# Designing a nanobody against a DUF2442 domain-containing protein

The target, a bacterial DUF2442 domain-containing protein, has the sequence: MYLAIKDVKPLEDYTLLLKFENNEERIFDVKPYLEIGKFKELKDKNLFESVRVSFDSIEWANQLDLDPELLYEKSYNKSVKRNI

The starting nanobody, numbered sequentially along its chain like the target, is: QVQLVESGGGLVQAGGSLRLSCAASGRLFRLQIVGWFRQAPGKEREIVGAILLIANETYYADSVRGRVTISRDYAQNTVYLQMNSLKPEDTAVYYCAATTTVSYPLIYNPDEVDYWGQGTQVTVSS

Here is the predicted structure of the unmutated complex.
């Protein structure tokens, strides 16, 4: 069983704010993927900002869609603060 | 720690088909790319193809393009290599490989692989 995404907001520096169905808000960093396959197209700001919830996950206008379980596992909790 | 176990190898006649499986155990969600390499006698290990798990996107070597398909069964934590129109030159030991990172040359460089299976023999007879 995996958590569905119910909202997505594109942020600065190729990051996404994801809201999961359990109300967790997590940050997903797209930068590591930007040199691979269809992710290269996301370097276009307009395309990156096209991201929307699709079914139980997210999708961009170029039909790149992501696995919601891996989005959860590869994201980090928004409310976790790092000491500086 | 992830363990990869290949299965489905064997003897097949030229023109035939074979489906290889790579079952993963352990913390599969730590993986980024799962791929297939092969090594024929006296040759270097070479990429066959790979799948980027988070996007379910596949990549194939030119030597097999159009003849192979990589897919994933999410429920079984298994990645498949379907091979069609097999030729004697496809005879090799086939290895499942996985990485925990994404970088461009990774799918072409066996030195960047984090986990290897033990391999399964595929033999294509004339």

Nothing here is measured in a laboratory: every structure and every effect on binding is a computed prediction.

## CDR2 and the target's hydrophobic residues

The first variant carries A55S in the binder's CDR2, where alanine rests against the target's F39. With this mutation, the binder is predicted to attach much less firmly than the parent sequence, the best design so far. No reliable bound arrangement emerges. A hydroxyl beside an aromatic ring may be hard to accommodate, at least in this sequence background. The parent is kept.

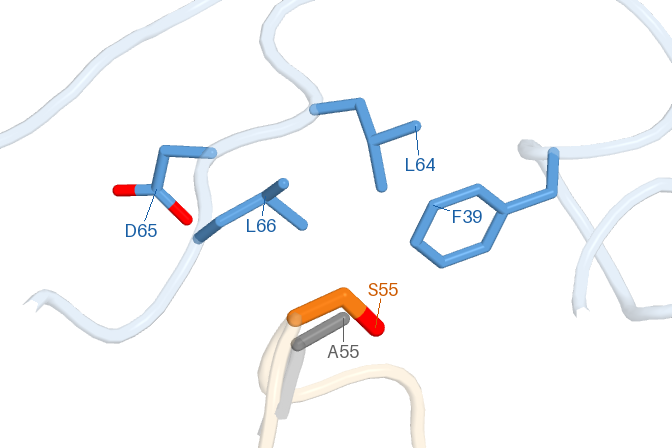
The A55S site near the target's F39, L64, D65 and L66, with the old side chain in gray, the new one in orange and target residues in blue. Only one of the repeated predictions is pictured each time, with dashes for its possible hydrogen bonds; only those that persist from model to model count as bonds in the text.

I54L alters the adjacent CDR2 residue. I54 lies against the target's F28, Y33 and L70, and its backbone hydrogen-bonds to the backbone of D67. When leucine is introduced, predicted binding is greatly weakened, and the complex cannot be modelled with confidence. Leucine is just as large but branches one carbon further out, so the site probably depends on shape as well as hydrophobicity. Isoleucine stays.

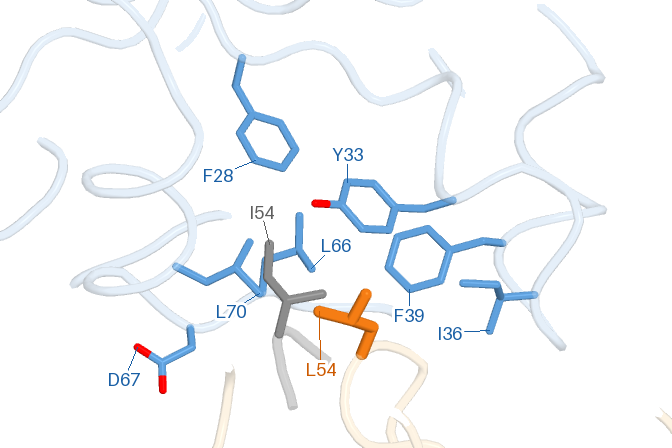
I54L among the target's F28, Y33, I36, F39, L66, D67 and L70.

## CDR1 and CDR2 beside K74 and F39

Q32E lies in CDR1, where glutamine hydrogen-bonds to the target's Y33 and leans on both Y33 and K74. Applied to this binder, the mutation yields a much tighter predicted binder. Glutamate preserves those contacts and adds a salt bridge to K74. The likely explanation is that it supplies a complementary charge with almost no change of shape. This variant becomes the parent sequence.

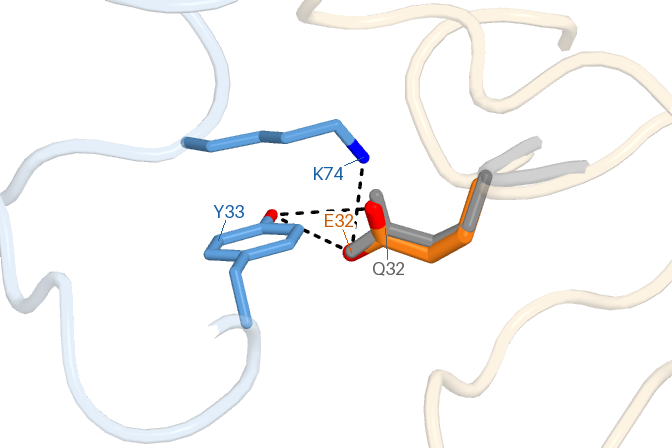
Q32E beside the target's Y33 and K74.

The next variant combines R30S in CDR1 with A55S. The binder's R30 only grazes the target's K74, while A55 sits against F39. In silico, affinity improves over the parent. Both serines keep the contacts of the residues they replace, although the binder's framework residue R72 loses a salt bridge to the target's D67.

Removing a positive charge near K74 may help, but the two mutations cannot be credited separately. Since A55S fares so poorly in the starting design, its effect evidently depends on context, perhaps on the added grip of the binder's E32. Both serines pass into the parent sequence.

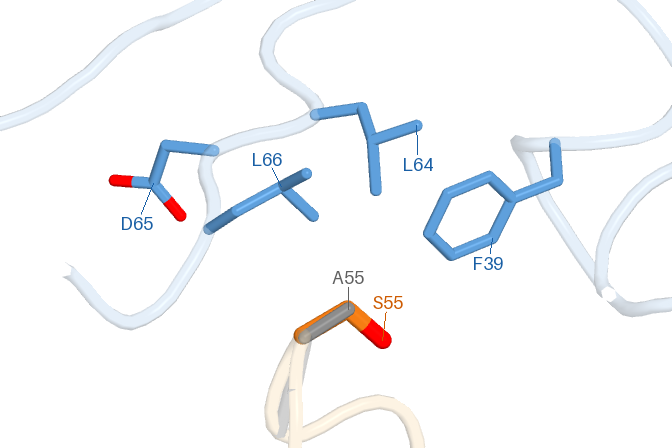
A55S, one of this variant's two mutations, near the target's F39, L64, D65 and L66.

## CDR2 and CDR3 around I36

E57M in CDR2 is paired with V102P in CDR3. E57 touches the target's G37 and hydrogen-bonds to the backbone of K38, and V102 rests on Y33 and I36. With these mutations, the binder's predicted affinity falls. M57 contacts I36, G37 and F39 but lacks the hydrogen bond, while P102 touches the target's P32 and Y33 and leaves I36. The binder's R72 regains its salt bridge to D67. Losing the polar contact at 57 is a plausible cost, though this variant cannot apportion the effect. The parent is retained.

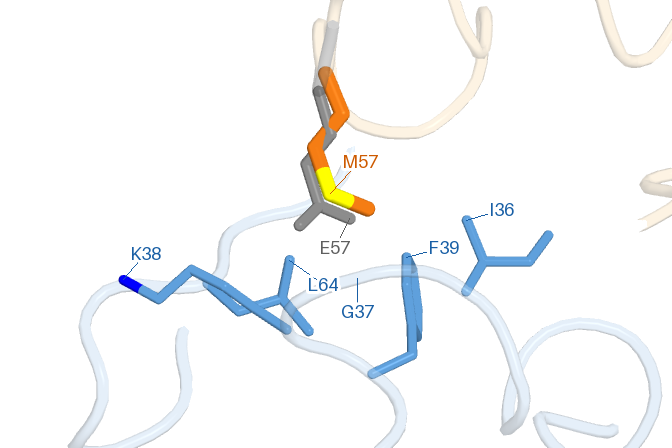
E57M near the target's I36, G37, K38, F39 and L64.

Y104S replaces a CDR3 tyrosine that lies against the target's E35. The computed effect on binding is neutral. Serine still touches E35 and also hydrogen-bonds to its backbone. Either the ring contributes little or the new bond makes up for its loss. With no clear gain, the parent keeps Y104.

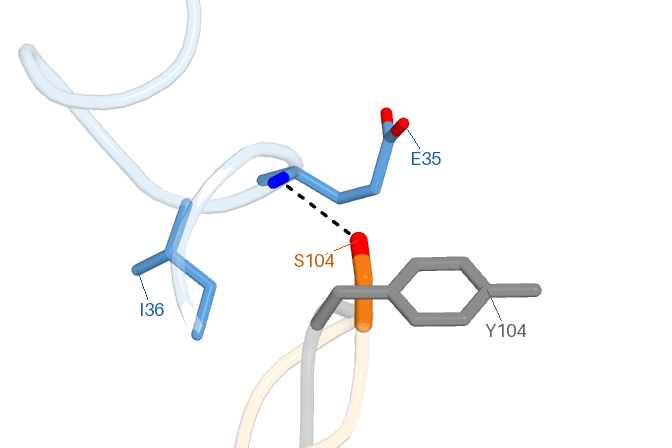
Y104S beside the target's E35 and I36.

V102P and S103P place consecutive prolines in CDR3, where V102 contacts the target's Y33 and I36 and S103 only brushes I36. Carrying both, the binder is expected to attach less firmly. P102 now touches only the target's P32, P103 settles against I36, and the binder's R72 again pairs with D67. Two prolines may constrain the loop enough to draw it away from Y33. Neither mutation is kept.

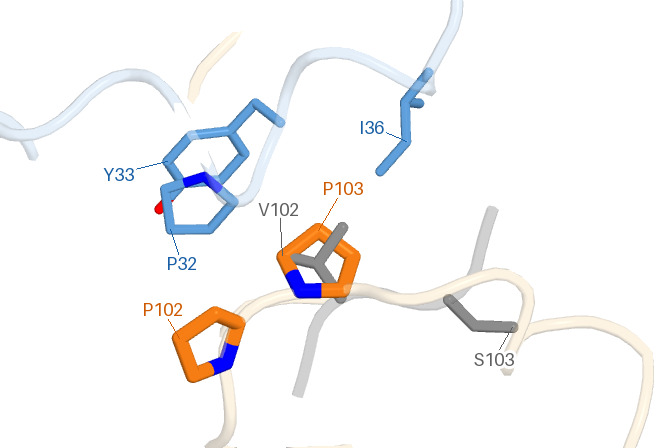
V102P and S103P near the target's P32, Y33 and I36.

Another variant carries V102P alone, again replacing the valine that rests on the target's Y33 and I36. When it is introduced into the parent sequence, predicted binding is essentially unchanged. Proline contacts the target's P32 and Y33, and the binder's Y104 picks up a contact with I36, possibly compensating for the one lost. The declines in the two double variants therefore seem to come from E57M and S103P, either by themselves or in combination with P102. The parent retains valine.

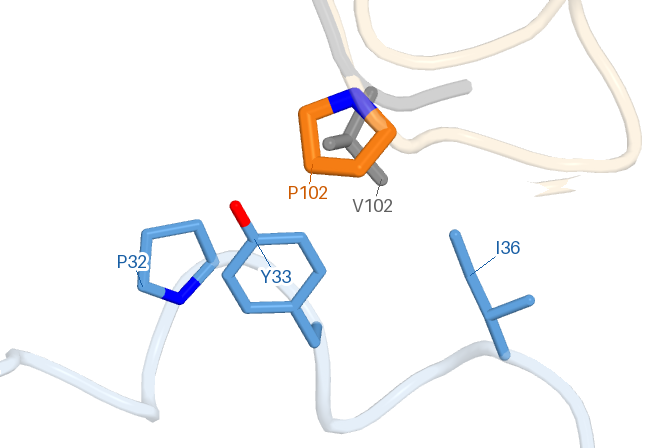
V102P near the target's P32, Y33 and I36.

## Positions in and around the binding loops

L31V changes a CDR1 residue whose backbone hydrogen-bonds to the target's K74. The mutation yields a looser predicted binder. The hydrogen bond survives, so the contacts do not explain the decline. Valine, which branches close to the backbone, may support the loop's conformation less well. Leucine remains.

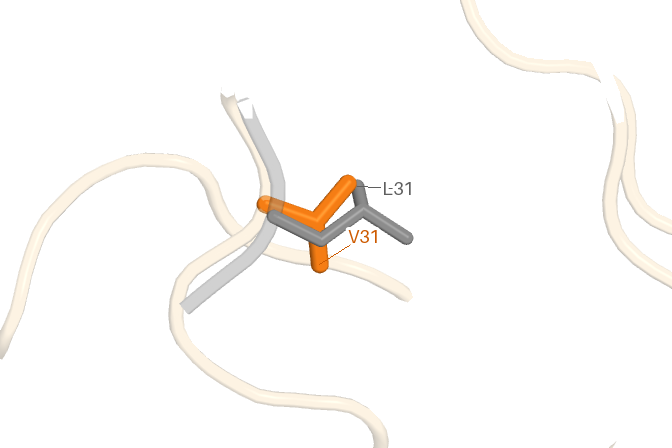
L31V, with no target residue close enough to be drawn.

L53W and E57H both lie in CDR2. L53 makes only glancing contact with the target's D67 and L70, whereas E57 touches G37 and bonds to the K38 backbone. In silico, affinity declines sharply relative to the parent, and no dependable docked structure is obtained. Tryptophan may be too bulky next to I54, and histidine may fail to reproduce glutamate's hydrogen bond. Either could be responsible, and both are discarded.

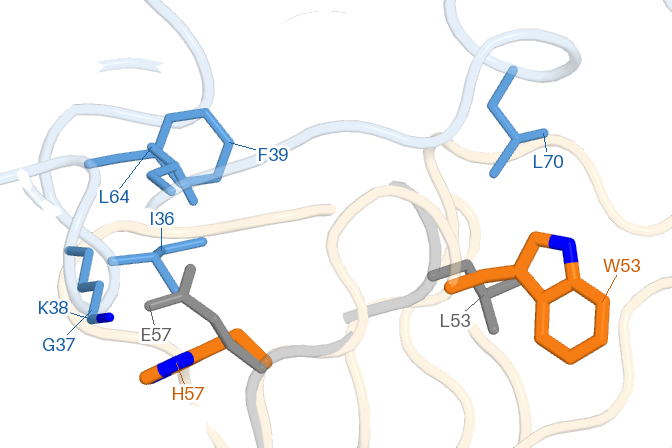
E57H and L53W laid onto the parent's pose, with the target's I36, G37, K38, F39, L64 and L70.

I33S affects a CDR1 residue that has no persistent contact with the target. With this mutation, predicted affinity holds steady. Serine makes no lasting contact either, which suggests that this side chain matters little to recognition. The parent is unchanged.

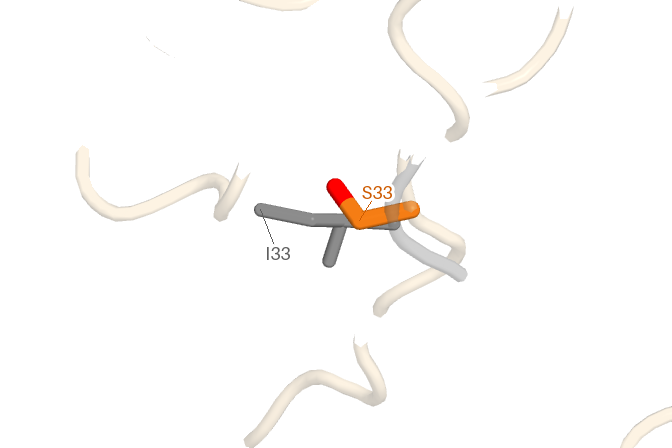
I33S, with no target residue within drawing range.

E32P replaces the CDR1 glutamate that lies against the target's Y33 and K74, hydrogen-bonding to the first and forming a salt bridge with the second. The computed effect is strongly detrimental, leaving the binder without a well-defined placement. Proline can make neither side-chain bond and may also distort the loop. This fits the order of preference predicted here: glutamate, then glutamine with its hydrogen bond alone, and a poor showing for proline. E32 stays.

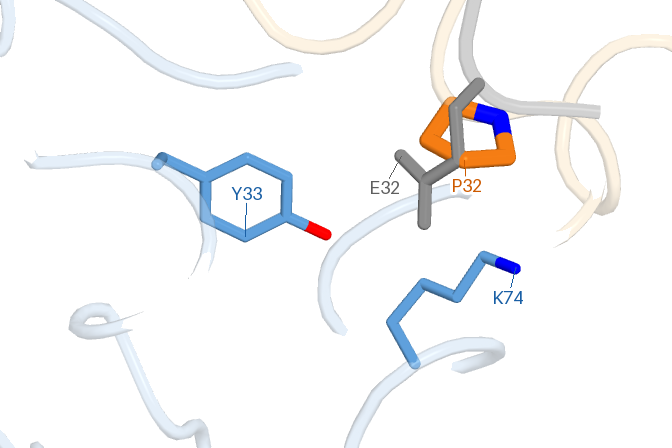
E32P beside the target's Y33 and K74.

D111S removes a charge from a part of CDR3 that does not consistently meet the target. Carrying it, the binder is predicted to attach with about equal firmness. Serine also stays clear of the target, so the charge is probably too remote to matter. The mutation is not adopted.

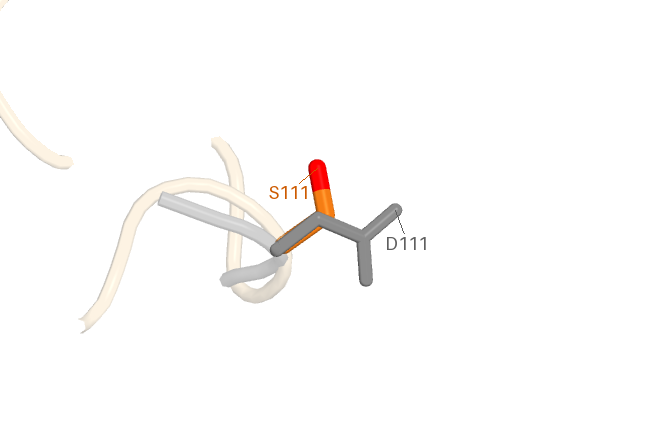
D111S, with no target residue near enough to be shown.

## The helix around L70 and the adjoining surface

F29N in CDR1 is combined with L53V in CDR2. F29 lies across the target's helical residues E69, L70 and E73, and its backbone hydrogen-bonds to K74. L53 just reaches D67 and L70. When both mutations are introduced, predicted binding is greatly weakened. N29 keeps the backbone bond and the E73 contact but loses E69 and L70, while V53 rests on L70. Loss of the broad aromatic surface is the likelier cause, although an effect of V53 cannot be excluded. The parent stands.

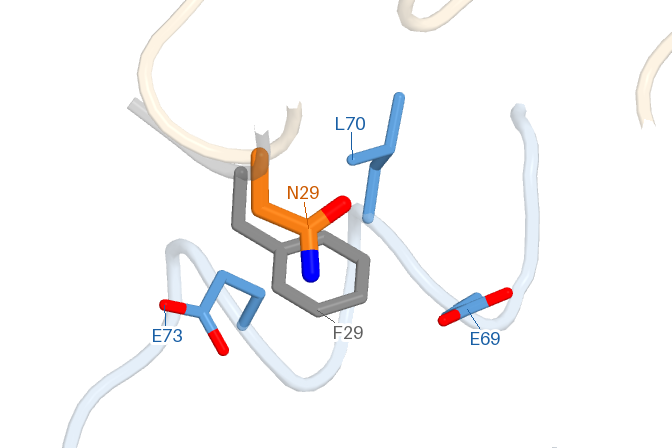
F29N facing the target's E69, L70 and E73.

F29G is paired with S55D. The binder's F29 covers the same helical residues and bonds to K74 through its backbone, and S55 lies against the target's F39. Together, the mutations yield a far looser predicted binder, with no credible bound structure. Glycine removes the ring entirely, while aspartate brings a negative charge to a hydrophobic surface near the target's D65. Both are plausible liabilities, and neither is carried forward.

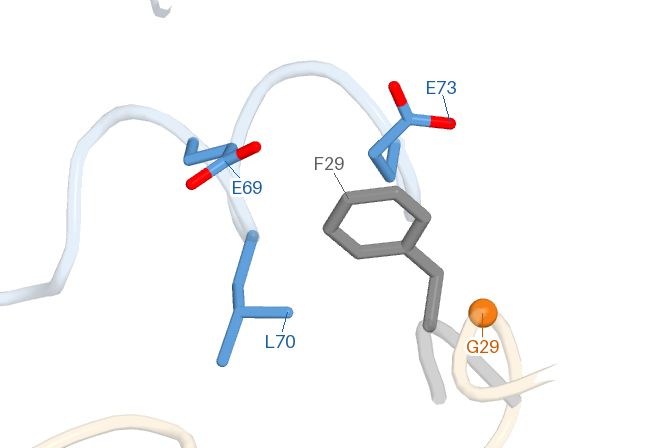
F29G laid onto the parent's pose, with the target's E69, L70 and E73.

I54V and S55L alter adjacent CDR2 residues. In the parent, I54 nestles among the target's F28, Y33, F39, L66 and L70 and shares a backbone hydrogen bond with D67, while S55 touches F39. In silico, affinity falls far below that of the parent, and the binder's position is uncertain. Valine may underfill the pocket, and leucine may crowd F39, but their effects are not separated. The parent is kept.

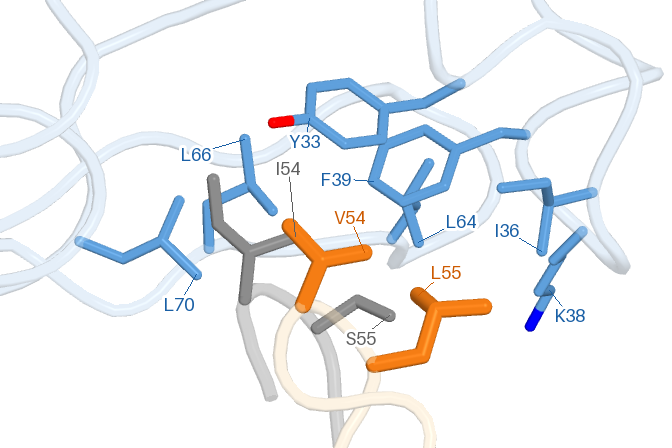
I54V and S55L among the target's Y33, I36, K38, F39, L64, L66 and L70.

## What the target wants from a binder

The best design carries R30S, Q32E and A55S. Its interface is modelled with confidence, and it is predicted to bind far better than the starting nanobody.

Its sequence is: QVQLVESGGGLVQAGGSLRLSCAASGRLFSLEIVGWFRQAPGKEREIVGAILLISNETYYADSVRGRVTISRDYAQNTVYLQMNSLKPEDTAVYYCAATTTVSYPLIYNPDEVDYWGQGTQVTVSS

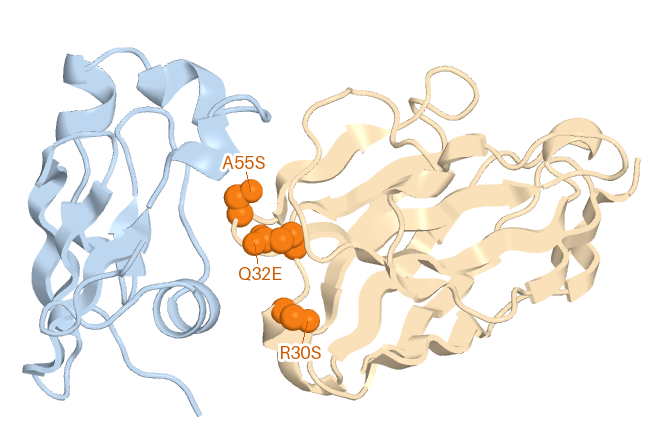
The final complex, with the target in pale blue, the binder in pale orange and the side chains that differ from the start as orange spheres.

The predictions favor a binder that joins close hydrophobic fit to a well-placed negative charge. In CDR1, glutamate at 32 gives the clearest gain, engaging the target's Y33 and K74. Phenylalanine at 29 appears suited to covering E69, L70 and E73, and leucine is preferred to valine at 31. In CDR2, isoleucine at 54 fills the pocket formed by the target's F28, Y33, F39, L66 and L70, with the binder's L52 alongside on Y33, I36 and F39. Position 55 seems to need a small, uncharged residue, with serine succeeding only in the company of S30 and E32. Glutamate at 57 supplies a hydrogen bond to the target's K38 backbone.

CDR3 is more permissive, accepting proline at 102 or serine at 104 individually, and binder positions 33 and 111 tolerate serine. The predictions argue against proline at 32, consecutive prolines at 102 and 103, and reshaping I54. On the less certain evidence of paired mutations, they also discourage removing the ring at 29, replacing L53 or E57, and adding bulk or charge at 55.